# Nanobody design against a HicB family antitoxin

The target is a type II toxin-antitoxin system HicB family antitoxin from Vampirovibrio sp., possibly a single domain: MSNSNEKNLEYYLALPWSFSIEKKNDAGEYYFARVNELKCFTHGQTADEAMKNIMEALQLHIEASIEDGTPIQEPPKPEEFKGQIAYRTKPEKHYQIAKEANRRNISINKLIDQAVDSVISA

Starting nanobody, numbered sequentially along the chain: QVQLVESGGGLVQAGGSLRLSCAASGFSISRKIVAWYRQAPGKEREWVAAIYHPKNVTKYADSVKGRFTISRDNAKNTVYLQMNSLKPEDTAVYYCYVPDEDSYWGQGTQVTVSA

A model of the two together, with the target as the first chain:
């Protein structure tokens, strides 16, 4: 079975990778960067340098993995998510959530969405 | 227990050479980016050189390019920084750094270059 061009460097670089950049202070000031879906890390003296460096580190990681045949975990795609989340909590908190939703005249789902929005938009 | 230990620092006259070592224990550097940083008195820590795990790709800050060479010996779990044509402005504490989920820093080794 021939797949010579199906998943090459260009394919992987175009995927929606998630990056994190953190200012660190544990041994002097620097920036730490990672590709969230991989064990791929780097650093920089500025946030801009750390971002440039993590893009280069990602390319090197992908090149090495293709060369040696190591599987590359791909970032999740939005279409894989159906919007259904199973939330389990203690009966007392469930009661508190229901009481607050009723006080606001909204559904429990709406209340949870509003709380989550403040976390993921921050 | 994870450690990075730098060695090879000292006092040298301008134009001289030193070789720094960064020995890792408790983990393998063979699949890691390993970098050297330095910090002169009263200045911010700055990047000097790095070596990337696949293909041992090397990168250098402009101020040291052509004078410093970074290398890796996976059998000894050690990274080296060969510093040639040293200048007084290279005077600093030199730190070894490995970015990881729990990033690792060494304690540093002093390099002093006299005029």
């Amino acid at each position: 079975m021939s797949n010579s061009n199906e998943k090459n460097l260009e394919y992987y670089l175009a995927l929606p990778w998630s990056f994190s950049i953190e200012k660190k202070n544990d041994a002097g000031e620097y920036y730490f960067a990672r590709v969230n879906e991989l064990k791929c890390f780097t650093h920089g003296q500025t946030a801009d340098e750390a971002m440039k460096n993590i893009m280069e580190a990602l390319q090197l990681h992908i090149e090495a993995s293709i060369e040696d045949g190591t599987p590359i975990q791909e970032p999740p795609k939005p279409e894989e998510f159906k919007g259904q989340i199973a939330y389990r909590t203690k009966p007392e908190k469930h009661y508190q959530i229901a009481k607050e939703a009723n006080r606001r005249n909204i559904s429990i789902n709406k209340l949870i969405d509003q709380a989550v929005d403040s976390v993921i938009s921050a | 227990q994870v450690q990075l230990v730098e060695s090879g620092g000292g006092l040298v006259q301008a134009g001289g050479s030193l070789r720094l070592s960064c020995a890792a224990s408790g983990f393998s550097i063979s699949r890691k980016i390993v970098a050297w940083y330095r910090q002169a008195p009263g200045k911010e820590r700055e990047w000097v050189a790095a070596i990337y795990h696949p293909k041992n790709v090397t990168k250098y800050a402009d101020s040291v390019k052509g004078r410093f060479t970074i290398s890796r010996d996976n059998a000894k779990n050690t990274v080296y920084l060969q510093m040639n044509s040293l200048k007084p402005e290279d005077t600093a504490v030199y730190y070894c750094y490995v970015p990881d989920e729990d990033s690792y820093w060494g304690q540093g080794t002093q390099v002093t270059v006299s005029a």

All structures and effects on binding are computed, with a model scoring the interface, rather than measured.

## CDR3, CDR1 and the target's strands

Candidate 1 changes P to L at position 99 in CDR3 and scores below the starting design, which remains the template. The proline rests on the target's F32, F41 and T42. Leucine is also hydrophobic, but larger and less restrictive of the backbone. The model cannot place this variant reliably, so the cause is unclear.

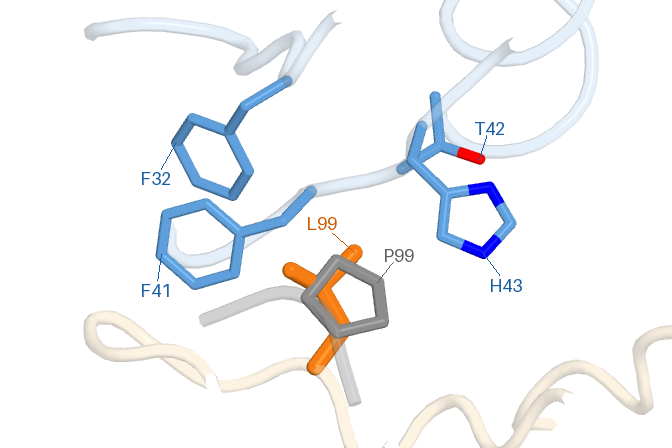
P to L at position 99 beside F32, F41, T42 and H43, with the old side chain gray, the new one orange and target residues blue. Only one of the repeated predictions is pictured each time, with dashes for its possible hydrogen bonds; the text counts only contacts that most of the models share.

Candidate 2, S to T at position 103 in CDR3, scores level with the template and is not kept. Both side chains only graze the target's Y30 and F32, so the added methyl group apparently finds little to do here.

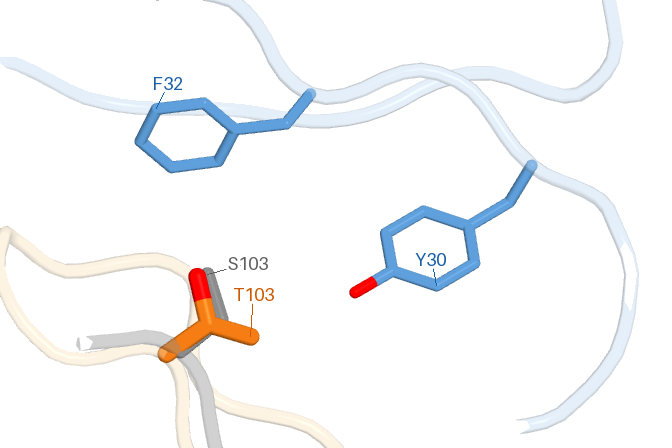
S to T at position 103, with target Y30 and F32.

With A to R at position 35 in CDR1, candidate 3 is predicted to destabilize the complex and is dropped. The alanine just reaches the target's H43, and the variant has no dependable docking. A long, charged side chain may not fit so close to the strand.

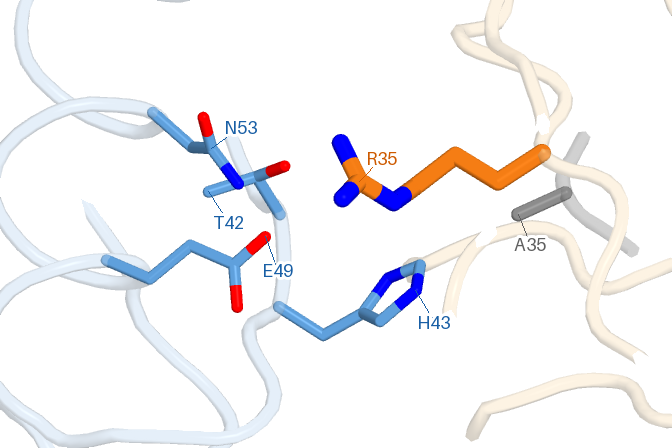
A to R at position 35, with target T42, H43, E49 and N53.

Candidate 4 substitutes D to M at position 100 in CDR3, and the score is essentially unchanged, so the template stands. Methionine skims the target's F32 and F41 as aspartate does, making no real use of their rings. The nanobody shifts, and its framework R45 loses a hydrogen bond to the backbone of target A27.

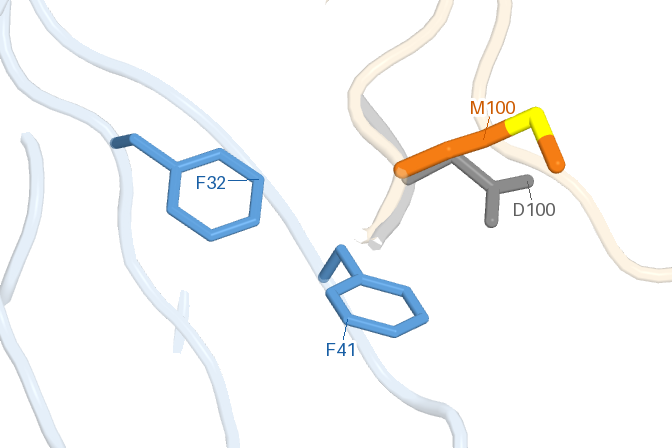
D to M at position 100, with target F32 and F41.

Candidate 5 combines Y to K at position 97, P to S at 99 and S to T at 103. The modelled interface deteriorates, and none is retained. Tyrosine's packing on target Y30 and H43 and proline's on the neighboring hydrophobic patch are entrusted to polar residues. That may be costly, but the placement is uncertain and no single mutation can be blamed.

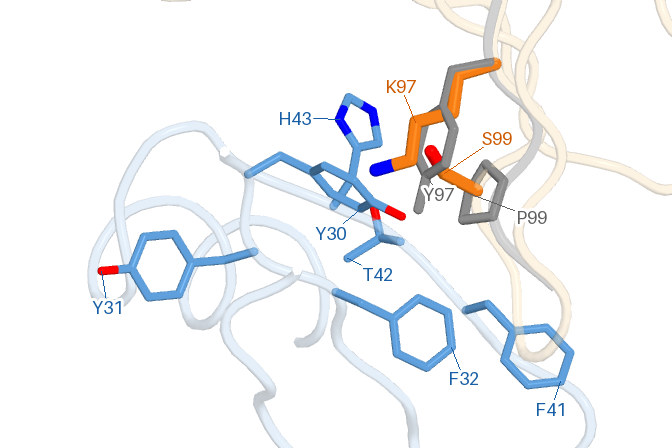
P to S at 99 and Y to K at 97, overlaid on the template's pose, with target Y30, Y31, F32, F41, T42 and H43.

Y to S at position 97, candidate 6, scores on a par with the template and is not adopted. Serine gives up the ring's packing on target Y30 and H43, keeping only a faint touch on H43. Meanwhile the nanobody's P99 packs against H43 and its S103 hydrogen-bonds to it, which may offset the loss.

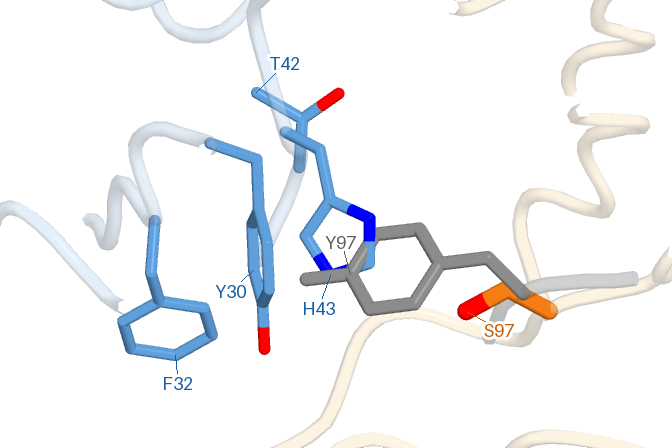
Y to S at position 97, with target Y30, F32, T42 and H43.

Candidate 7 carries A to I at position 35, Y to F at 97 and P to I at 99. It is inferior by the score and is discarded. All three sites face the target's T42 and H43 region, where two added branched side chains could cause crowding. With no trustworthy model of the complex, this remains a guess.

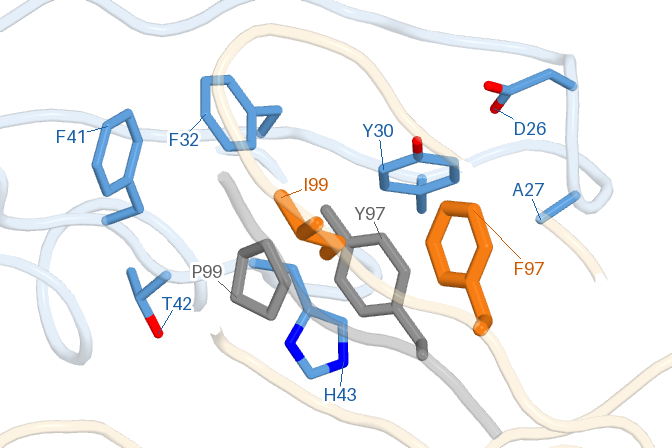
P to I at 99 and Y to F at 97, with target D26, A27, Y30, F32, F41, T42 and H43.

## CDR2 on the helical face, with CDR3 at the strands

Candidate 8, K to N at position 55 in CDR2, leaves the score about where it was and is not carried forward. The lysine's salt bridge to target E63 disappears, and the shorter, neutral asparagine has no stable partner. As the nanobody shifts, its D100 gains packing on target F41, its Y52 leaves A57, and its R45 loses hydrogen bonds to A27 and Q45. The salt bridge appears dispensable.

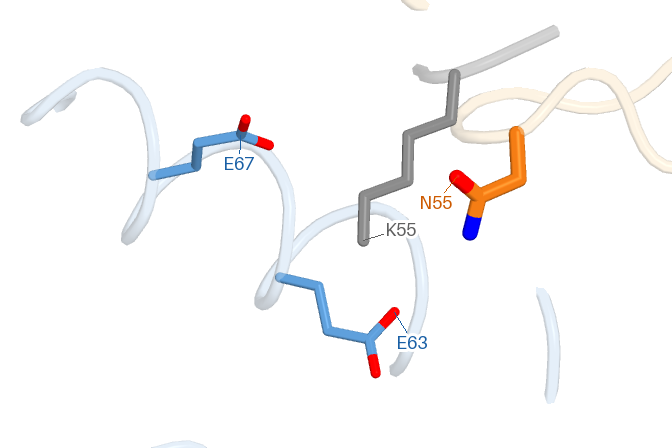
K to N at position 55, with target E63 and E67.

In candidate 9, the mutations are P to I at position 54, P to K at 99 and D to L at 100. Together they are predicted to destabilize the complex, and the template is unchanged. They alter both the CDR2 contact with target A64 and the CDR3 contact with F32, F41 and T42. A charge on that hydrophobic patch is a plausible liability, though the unresolved docking cannot confirm it.

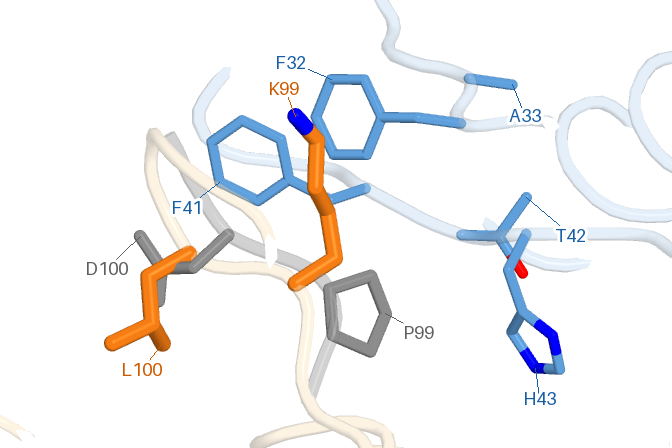
P to K at 99 and D to L at 100, overlaid on the template's pose, with target F32, A33, F41, T42 and H43.

Candidate 10 brings together P to V at position 54, K to M at 59 and E to K at 101. It scores below the template and is set aside. In the template, P54 packs on target A64, K59 pairs with E56, and E101 pairs with R34 and K39. The variant is not placed with confidence, but removing one charge and reversing another beside two basic target residues probably hurts.

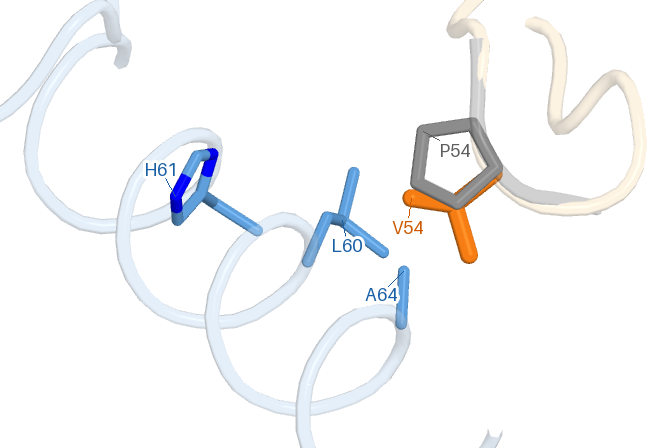
P to V at position 54, overlaid on the template's pose, with target L60, H61 and A64.

Candidate 11 makes P to V at position 54 alone. It scores far above the template and replaces it. Where proline packs only on target A64, valine covers L60 too, suggesting that its branched shape suits this hydrophobic helix surface. The nanobody's Y52 gains packing on E56 and its H53 on H61, while its R45 loses a backbone hydrogen bond to Q45 and its E101 loses the salt bridge to K39. This points to the other two mutations as the source of candidate 10's setback.

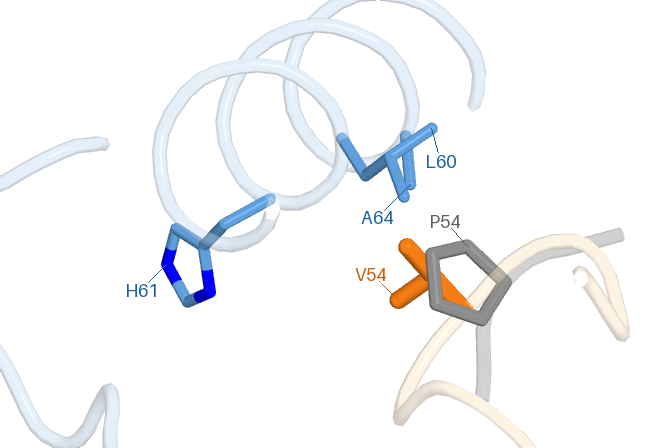
P to V at position 54, with target L60, H61 and A64.

## The strand around T42 and H43

Candidate 12 introduces I to Q at position 33 in CDR1. The modelled interface improves, and this becomes the template. Isoleucine can only pack on target T42. Glutamine preserves that packing and adds hydrogen bonds to T42, H43 and the backbone of F41, so its amide seems well matched to the strand's polar groups. In CDR2, H53 gains a hydrogen bond to target H61, and K55 settles against L60 and A64.

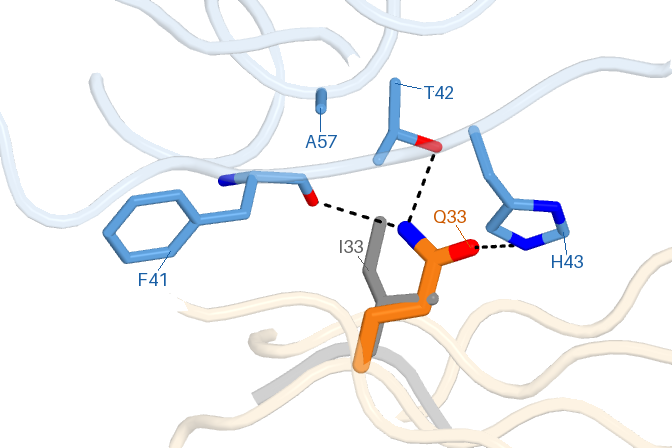
I to Q at position 33, with target F41, T42, H43 and A57.

Candidate 13 has A to G at position 35, P to L at 99 and S to T at 103. It is superior by the score, and all three enter the template. Leucine keeps proline's contacts with target F32, F41 and T42 and extends to H43. Threonine, replacing a serine that only brushes F32, packs on H43 and hydrogen-bonds to it, while glycine makes no lasting contact.

Elsewhere, the nanobody's Y37 gains a hydrogen bond to target Q45, its H53 packs on C40, and its D100 pairs with K39. Its Q33 and W47 lose contacts with H43, and its Y97 with Y30. Alone on the starting design, L99 scores lower and T103 is neutral. Glycine may make room for leucine, or the mutations already adopted may change the fit, so the credit cannot be divided.

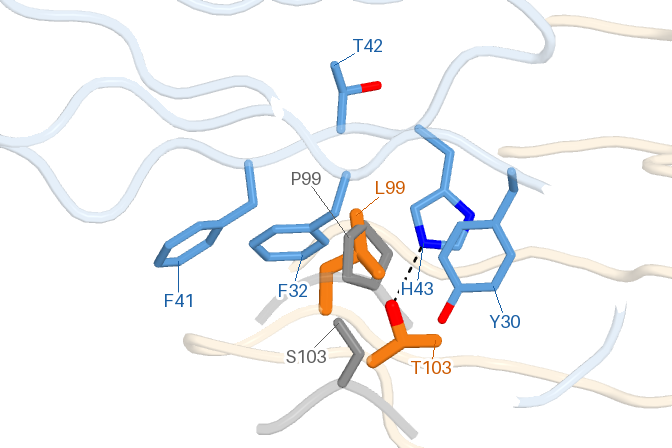
P to L at 99 and S to T at 103, with target Y30, F32, F41, T42 and H43.

For candidate 14, D to W at position 100, the score holds steady and the aspartate stays. Tryptophan exchanges the salt bridge with target K39 for packing on K39 and F41, apparently an even trade. As with methionine earlier, hydrophobic bulk brings no net gain here.

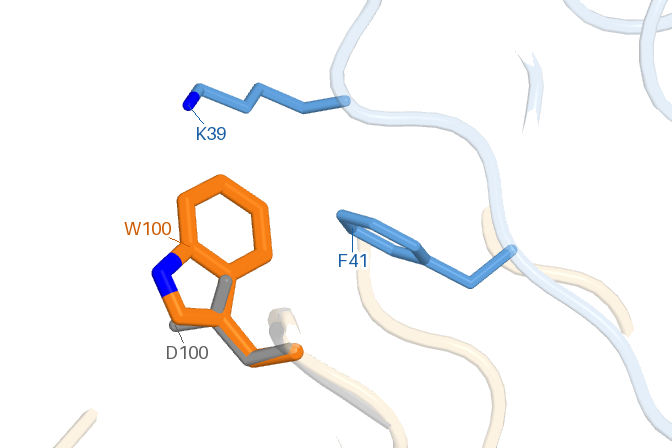
D to W at position 100, with target K39 and F41.

Candidate 15, Q to R at position 33, is predicted to destabilize the complex severely and is not kept. Arginine packs on and hydrogen-bonds to target T42 just as glutamine does, and the only loss is the nanobody's W47 packing on Q45. These contacts do not explain so large a drop, although the extra length and charge may be hard to accommodate.

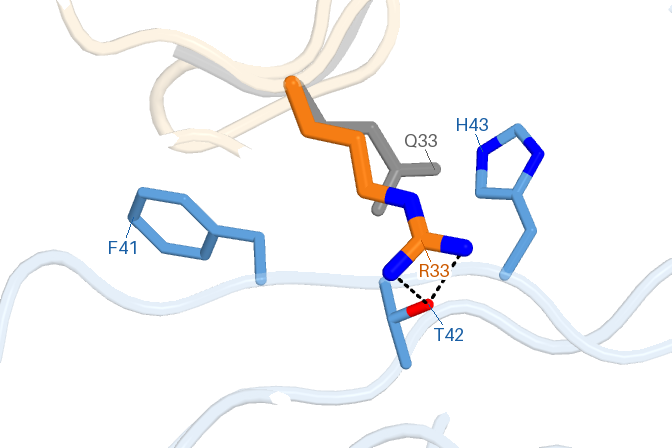
Q to R at position 33, with target F41, T42 and H43.

## CDR2 beside H61

Candidate 16 changes H to F at position 53 and is inferior by the score, leaving the template in place. Histidine packs on target C40, A57 and H61 and hydrogen-bonds to H61. Phenylalanine packs on H61 and A64 but lacks the ring nitrogens for that bond, a likely reason for the decline. The nanobody's Y52 also loses its hydrogen bond to E56, and its K55 loses packing on A64.

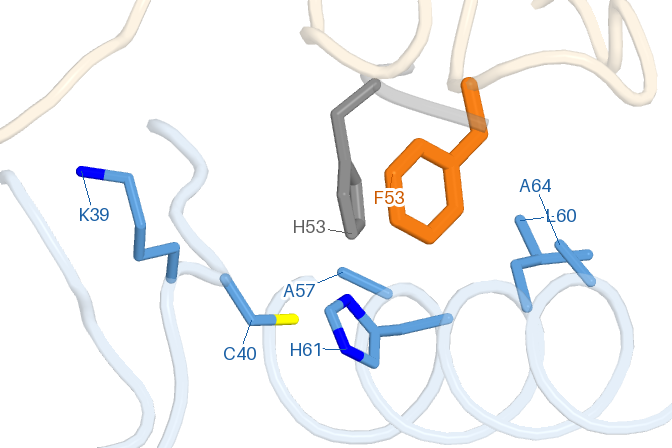
H to F at position 53, with target K39, C40, A57, L60, H61 and A64.

## What the target wants from a binder

The best design is candidate 13, which has a confidently predicted interface and scores far above the start. It carries Q33, G35, V54, L99 and T103: QVQLVESGGGLVQAGGSLRLSCAASGFSISRKQVGWYRQAPGKEREWVAAIYHVKNVTKYADSVKGRFTISRDNAKNTVYLQMNSLKPEDTAVYYCYVLDEDTYWGQGTQVTVSA

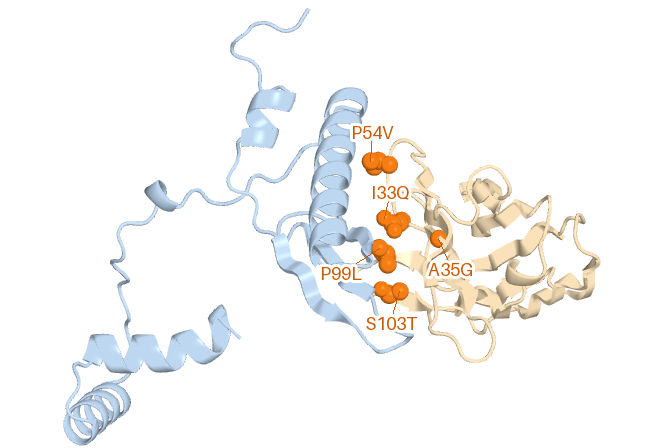
The final complex, with the target pale blue, the nanobody pale orange and side chains that differ from the start as orange spheres.

On the helical face, the predictions favor a compact hydrophobic residue at nanobody position 54, with valine covering target L60 and A64, and a hydrogen-bonding histidine at 53 against H61. The nanobody's Y52 and V57 add packing on L60, and its K59 pairs with E56.

On the strands, they favor a neutral amide at nanobody position 33 against target T42, and nonpolar packing from 99 on F32 and F41. Leucine there is favored only alongside G35 and T103 in the later template. The nanobody's Y37, Y97, T103 and W105 surround target H43, and the acidic run from D100 to D102 meets the target's basic K24, R34 and K39.

Nanobody positions 55, 97 and 100 tolerate the single substitutions tried, without predicted gain. The predictions argue against arginine at 33 or 35, phenylalanine at 53 and, less certainly, polar residues at 99 or disrupting the charges at 59 and 101 together.